Side-chain replacements in a minibinder against a Eubacteriales pathogenicity island protein

The target was a pathogenicity island protein from Eubacteriales, and the sequence used may represent a single domain of it. The site spanned helices, strands and loops and presented a mixture of charged, aliphatic and aromatic side chains.

Target sequence: MQQQFNKEEVKRAILAYISKNNYVSYAELEWFFTEKQIPFKGDLDVLSGKCEHVVFWCGWSKEIFDVFGELIKEGKIHREPTQLLTYLIDGKTLDMPLVKRFWQYKTDHWLPTVFCIGPEED

Starting minibinder, 90 residues: DPRIQRGKDPDTLIREDDPNEPPRFLSHQNPREGGEEDMRILRMAMEMNRLHASPAGLAFLIAAVRARFDDEVAELYIQRMRRRLRRLLQ

A model of the two together, with the target as the first chain:
Amino acid sequence: MQQQFNKEEVKRAILAYISKNNYVSYAELEWFFTEKQIPFKGDLDVLSGKCEHVVFWCGWSKEIFDVFGELIKEGKIHREPTQLLTYLIDGKTLDMPLVKRFWQYKTDHWLPTVFCIGPEED
Amino acid sequence: DPRIQRGKDPDTLIREDDPNEPPRFLSHQNPREGGEEDMRILRMAMEMNRLHASPAGLAFLIAAVRARFDDEVAELYIQRMRRRLRRLLQ
Repeated sequence: MQQQFNKEEVKRAILAYISKNNYVSYAELEWFFTEKQIPFKGDLDVLSGKCEHVVFWCGWSKEIFDVFGELIKEGKIHREPTQLLTYLIDGKTLDMPLVKRFWQYKTDHWLPTVFCIGPEED
Repeated sequence: DPRIQRGKDPDTLIREDDPNEPPRFLSHQNPREGGEEDMRILRMAMEMNRLHASPAGLAFLIAAVRARFDDEVAELYIQRMRRRLRRLLQ
């Protein structure tokens, strides 16, 4: 029997995983969701709110992106830029040019990121 | 052909560097000195390993990572490689 998407259970699972491993990429999260049978695929992409056409990741559902949004707003995790090497090791990448500078791009450019535990510090 | 939609504000925290400088990455993820050339070598080695995954290819990648990152940073990448390999063998 298909169960309703349980946001609070998914939030706890994501937080526990990031707390244990830290520096967790979107690619690693896809493998994690697959292992835990958490549905994540959809037709939405998440982009930077500050720089045009800067893409963090593609192809997830609104429900999963909203979970990460809540965790970030609550200060439990934050996103940090990372190197392409992280995603090459994790085995998934986006097929688009990499962000090299924070410009107003005319086409989509990928900024590889990882999630770190806690609120953003500075 | 992905569908593009602007996300809500949980994704506002890109650290903006001087636009005349390359994006800044966490120090644990930057190679030692040698910068972009060393990263180019690592990317090439990873691509070769994808094409010819083997124990020798993995050993080469581990050696390349140890040569280019501080021990603490290298170990983080190596543990990531081990997690990835365990998933592939399941």

All structures and effects on binding described here came from computation, and none was measured experimentally. Each mutant was built on the running best, initially the starting design, and compared with it.

1. E16H/Q29M came out level with the starting design in the prediction. In the binder's first helix, Glu16 had grazed target Lys50, whereas His16 rested against target Cys51. Binder loop residue Gln29 had hydrogen-bonded to the backbone of target Gln83, but the nonpolar methionine only skimmed that region. Binder Arg6 gained a salt bridge to target Asp45, so gains and losses may have cancelled. Neither replacement was kept.

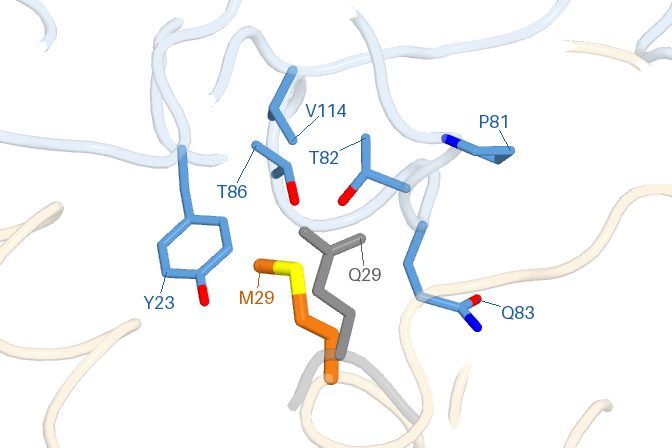
Q29M beside target Thr82, Gln83 and Thr86, with the old side chain in gray, the new one in orange and target residues in blue. Dashes in these pictures mark polar contacts in a single prediction; only those that persist from model to model count as bonds in the text.

2. F25V/Q29D made no appreciable difference to predicted binding. The binder shifted, and strand position 25 left target Pro81 and Thr82 for Trp57, Cys58, Lys92 and Leu94. Binder Asp29 lacked the hydrogen bond to target Gln83 and lay at the fringe of target Trp31. New backbone pairing between binder Arg24 and target Asp95 may have helped to compensate. The starting design remained the running best.

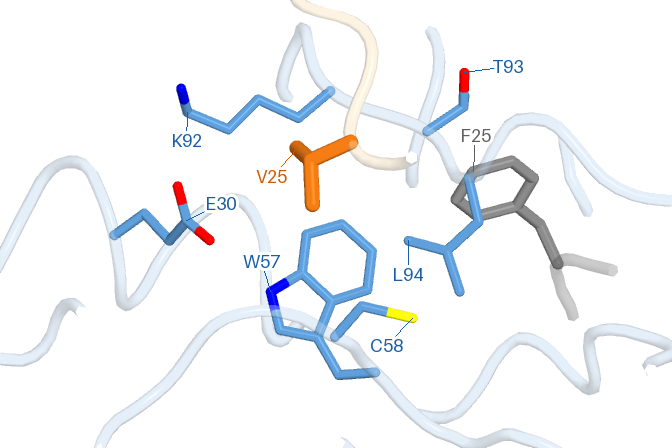
F25V with target Trp57, Cys58, Lys92 and Leu94, the earlier binder superposed on the new pose.

3. R83V brought a predicted loss and was discarded. Arg83, in the binder's fourth helix, had lain against target Asn21 and formed a salt bridge with target Glu28. Valine has neither the reach nor the charge for that pairing, which probably contributed. The mutant could not be placed reliably on the target, however, so its contacts were uncertain.

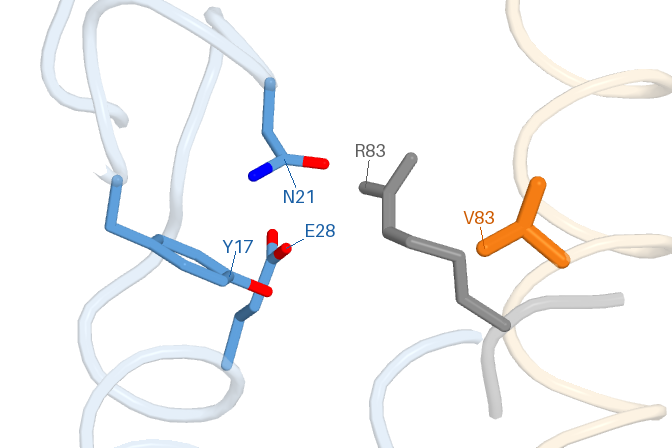
R83V with target Tyr17, Asn21 and Glu28.

4. With M39Q, the prediction was essentially unchanged. Although the binder moved somewhat, neither methionine nor glutamine at this position in the second helix engaged the target consistently. The replacement was not retained.

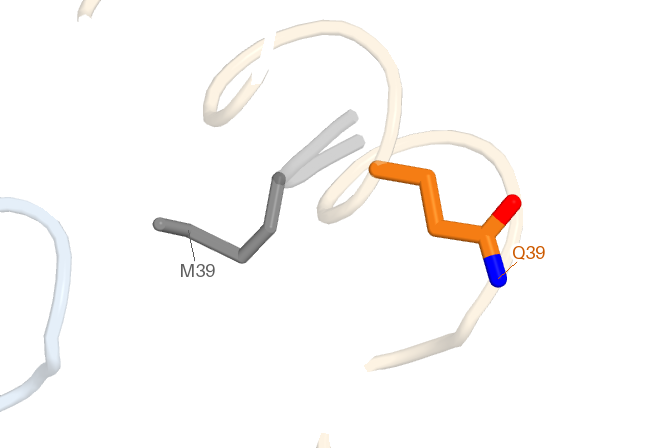
M39Q with the earlier binder superposed on the new pose and no target residue near enough to draw.

5. P19V came out ahead in the prediction and became the running best. Pro19, in the binder's first helix, had brushed target Arg101, Phe102 and Trp103, and Val19 brushed only Phe102, so local contacts did not explain the gain. Elsewhere, binder Arg6 formed a salt bridge with target Asp45, binder Pro10 met target Lys73, and binder Thr12 hydrogen-bonded to target Glu120. Removing proline's backbone constraint may have let this segment settle differently.

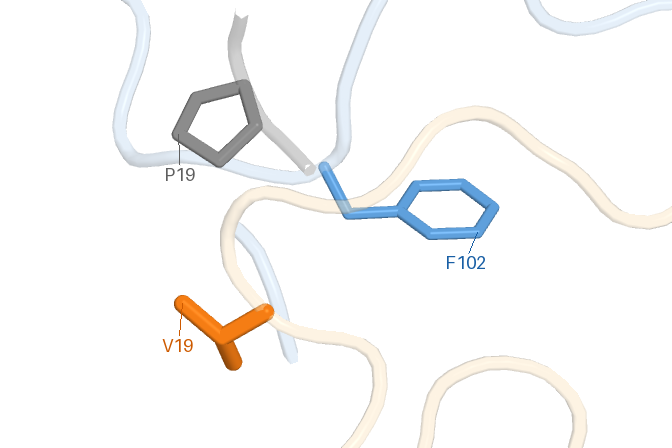
P19V near target Phe102, the earlier binder overlaid on the new pose.

6. D18H/L26F fell behind the running best in the prediction and was dropped. Binder Asp18, in the first helix, had contacted target Phe102, while binder Leu26, in the strand, had rested on target Tyr23 and Glu80. The mutant adopted a different pose in which neither new residue held a stable contact. The loss could not be assigned to either replacement alone.

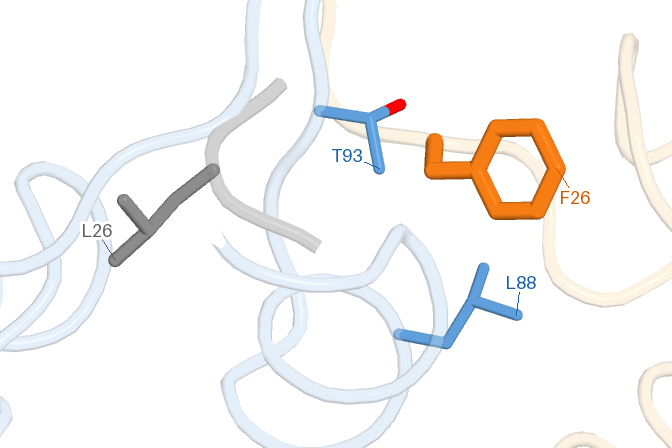
L26F with target Leu88 and Thr93, the earlier binder superposed on the new pose.

7. H52I produced a large predicted gain and was carried forward. His52, in the binder's second helix, had made no persistent contact, whereas Ile52 packed against target Ile89. An aliphatic side chain plausibly suited this hydrophobic partner better than a polar imidazole. The binder also shifted, bringing its Glu37, Asp38 and Ile41 onto target Pro97, Met96 and Leu84, respectively, while its Gly7 and Asp9 lost their backbone pairing with target Leu47. The gain may therefore have reflected broader engagement of the second helix.

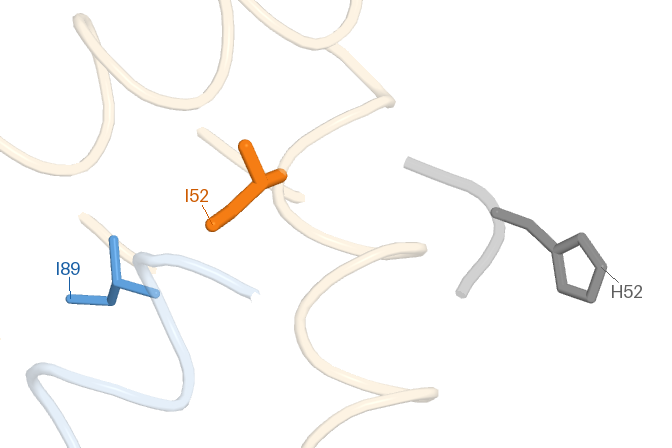
H52I beside target Ile89, the earlier binder overlaid on the new pose.

8. R80Y came out far behind in the prediction and was not kept. From the binder's fourth helix, Arg80 had formed salt bridges with target Glu28 and Asp90, hydrogen-bonded to the backbone of target Tyr23, and lain along target Thr86, Ile89 and Asp90. Tyrosine preserved the packing against Thr86 and Ile89 but none of the polar interactions. This acidic patch appeared to require a positive charge, and new hydrogen bonds from binder Arg83 to the target backbone did not make up the difference.

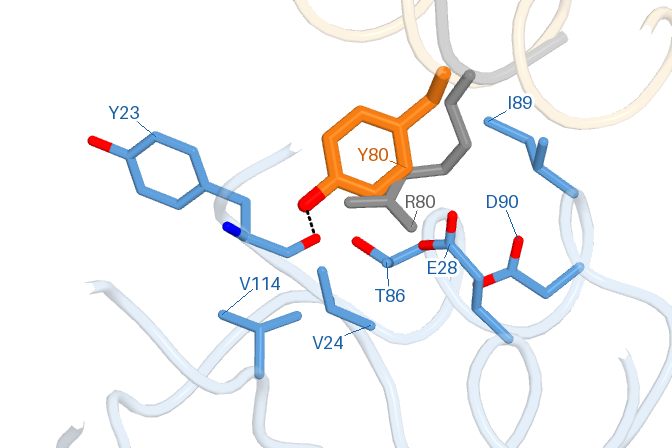
R80Y among target Tyr23, Glu28, Thr86, Ile89 and Asp90.

9. For M81Y, the outcome was a large predicted loss, and the running best stood. Both side chains at this position in the fourth helix contacted target Ile89. With tyrosine, however, the binder shifted, and its Glu37, Asp38 and Ile41 lost their contacts with target Pro97, Met96 and Leu84. The rigid ring may have fitted less readily than flexible methionine and displaced the second helix.

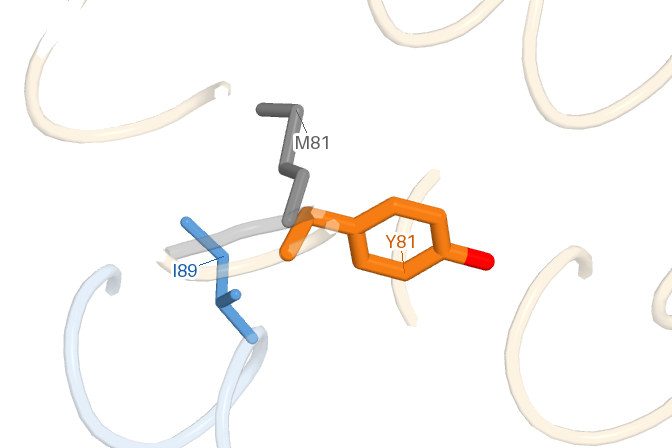
M81Y beside target Ile89.

10. G7S was neutral in the prediction and was not adopted. Gly7, in a binder loop, had no lasting target contact in the running best, and serine only just reached target Arg101. Added contacts from binder Asp18 to target Phe102 and from binder Val19 to target Glu80 brought no evident benefit.

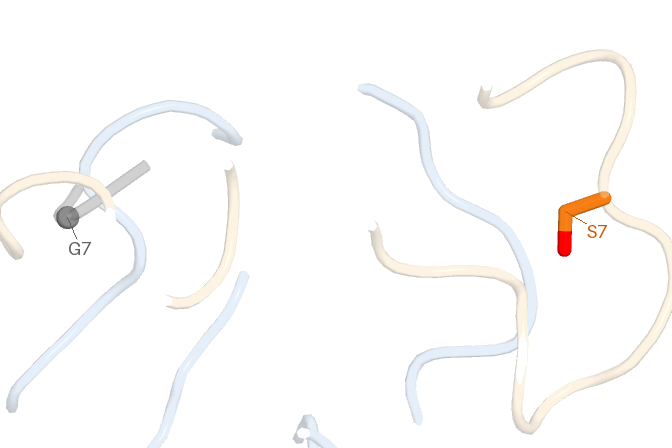
G7S with the earlier binder overlaid on the new pose and no target residue within drawing range.

11. Y77Q finished about even with the running best in the prediction and was set aside. Tyr77, in the binder's fourth helix, had covered target Leu85 and Ile89. In a shifted pose, glutamine retained the Ile89 contact and hydrogen-bonded to target Thr86, which may have offset the lost packing against Leu85.

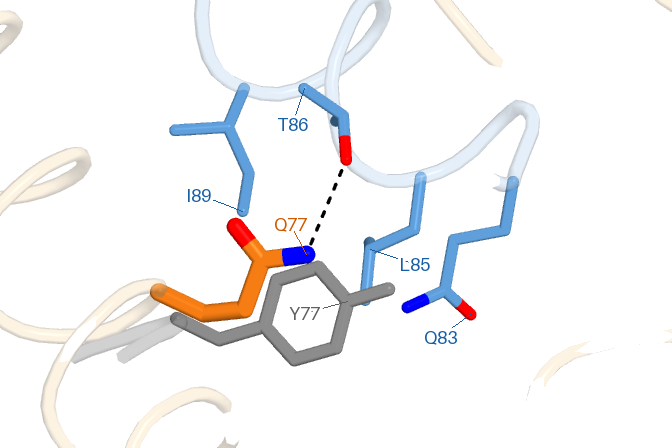
Y77Q with target Gln83, Leu85, Thr86 and Ile89.

12. K8P gave neither a predicted gain nor a loss and was not kept. This binder loop position made no regular contact with the target as either lysine or proline, consistent with its tolerance of such different chemistry. The pose shifted, and binder Glu16 came to touch target Glu80.

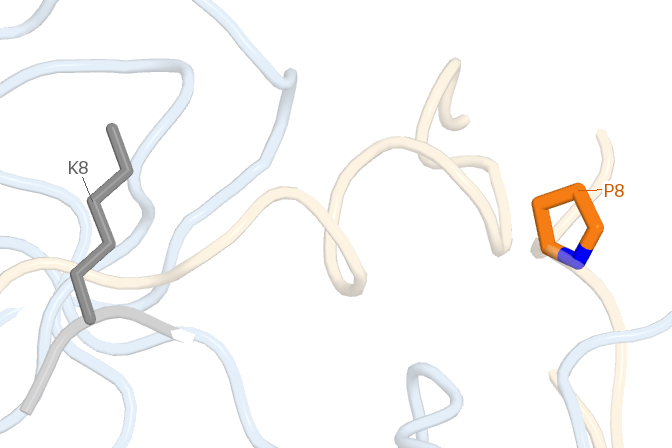
K8P with the earlier binder superposed on the new pose and no target residue close enough to show.

13. D11E left the prediction much as it was, and the running best was retained. The replacement lengthened an acidic side chain in the same binder loop without giving it a stable partner. Binder Val19 gained a backbone hydrogen bond to target Arg79 as the pose adjusted, with no clear effect.

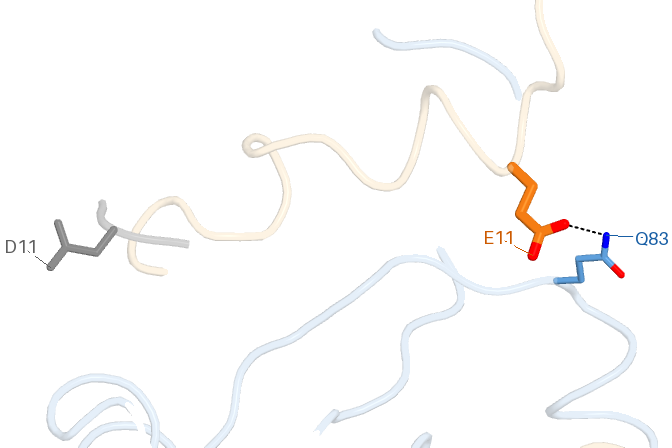
D11E with target Gln83, the earlier binder overlaid on the new pose.

14. Y77F came out on a par with the running best in the prediction and was not carried forward. Despite some movement of the binder, phenylalanine lay against target Leu85 and Ile89 as tyrosine had. The hydroxyl thus seemed dispensable, and all the side chains examined at binder position 77 preserved contact with Ile89.

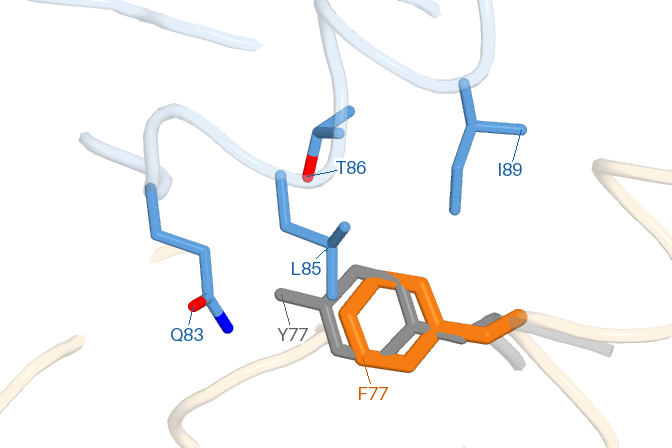
Y77F with target Gln83, Leu85, Thr86 and Ile89.

15. M48Y led to a predicted loss and was discarded. Met48, in the binder's second helix, had nestled against target Leu88 and Ile89, whereas tyrosine made only glancing contact with Ile89. As with M81Y, the binder shifted and lost the contacts from this helix to target Leu84, Met96 and Pro97, although here its N-terminal residues gained others around target Leu44. A bulky ring again appeared hard to accommodate in place of methionine.

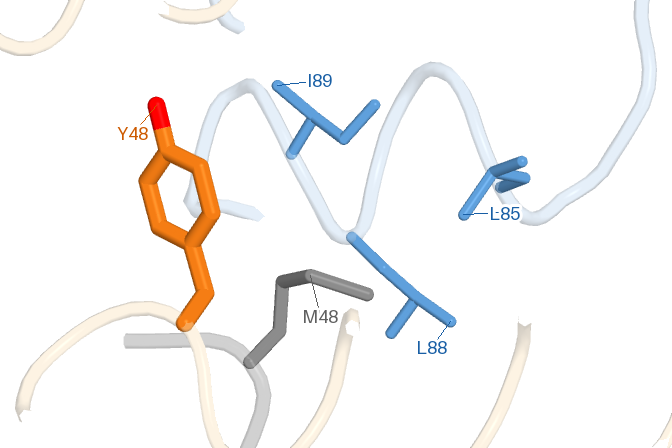
M48Y with target Leu85, Leu88 and Ile89.

16. D38G/L76R yielded a predicted gain and became the running best. Binder Asp38, in the second helix, had contacted target Asp95 and Met96 and hydrogen-bonded to the Met96 backbone, whereas glycine scarcely reached Asp95. In the fourth helix, binder Arg76 rested on target Tyr23 as leucine had. The pose shifted, binder Gly34 paired with the backbone of target Asp95, and binder Ile14 and His28 met target Trp103 and Asp43, respectively. Removing a carboxylate beside Asp95 may have relieved repulsion, and arginine may have suited the acidic surface near Tyr23, but neither replacement was tested alone.

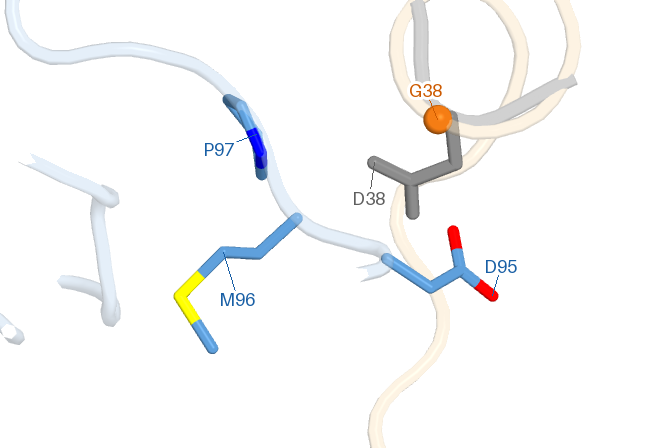
D38G with target Asp95, Met96 and Pro97.

17. I14M caused no notable change in the prediction and was not retained. Binder loop residue Ile14 had contacted target Cys51, Phe102, Trp103 and Gln104. Methionine kept Cys51 and Phe102 and exchanged the others for target Val54, suggesting that either hydrophobic side chain could serve. The backbone bond between binder Gly34 and target Asp95 disappeared without evident cost, which argued against its being essential.

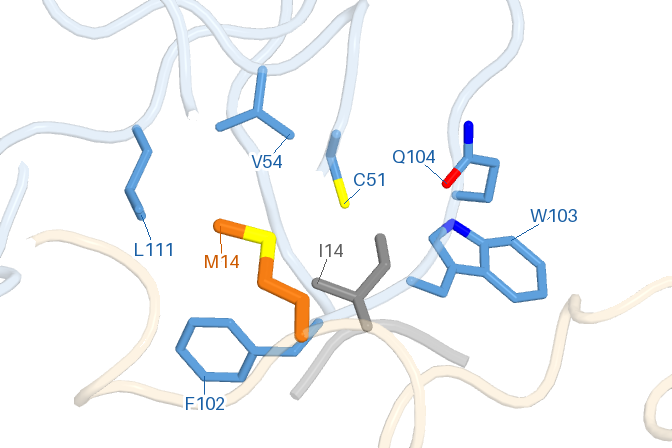
I14M among target Cys51, Val54, Phe102, Trp103 and Gln104.

The best design overall was mutant 16, which carried P19V/D38G/H52I/L76R and came out far ahead of the starting design in the prediction. Its interface was modelled with confidence.

Final sequence: DPRIQRGKDPDTLIREDDVNEPPRFLSHQNPREGGEEGMRILRMAMEMNRLIASPAGLAFLIAAVRARFDDEVAERYIQRMRRRLRRLLQ

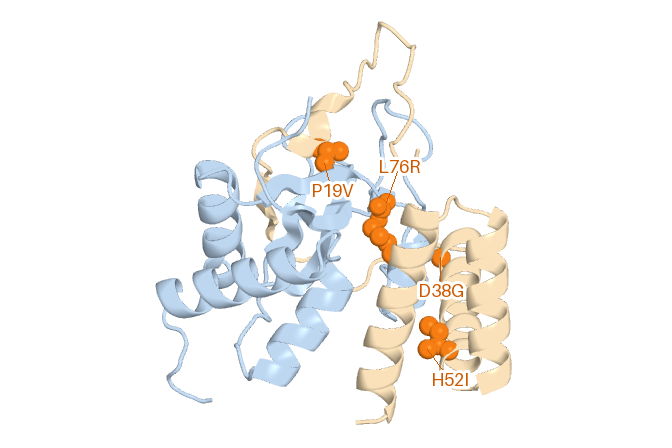
The whole final complex, with the target in pale blue, the binder in pale orange and side chains that differ from the start as orange spheres.

Taken together, the predictions favored long, positively charged side chains opposite target Glu28, Glu35 and Asp90. Binder Arg80, Arg83 and Arg87 supplied these salt bridges, and uncharged replacements at 80 and 83 gave predicted losses, a large one at 80. Around target Leu88 and Ile89, the predictions favored nonaromatic hydrophobic residues, namely binder Met48, Ile52 and Met81, with H52I giving the largest gain. In the final model, binder Arg24, Leu26 and His28 also paired through their backbones with target Leu47, Asp45 and Asp43, although no mutant isolated that pairing.

Valine was preferred to proline at binder position 19, and Gly38 and Arg76 were favored as a pair. Binder position 77 accepted tyrosine, phenylalanine or glutamine, position 14 accepted isoleucine or methionine, and the replacements at 7, 8, 11 and 39 mattered little. The changes to avoid, according to the predictions, were removal of the positive charge at binder position 80 or 83, tyrosine in place of methionine at 48 or 81, and the D18H/L26F combination.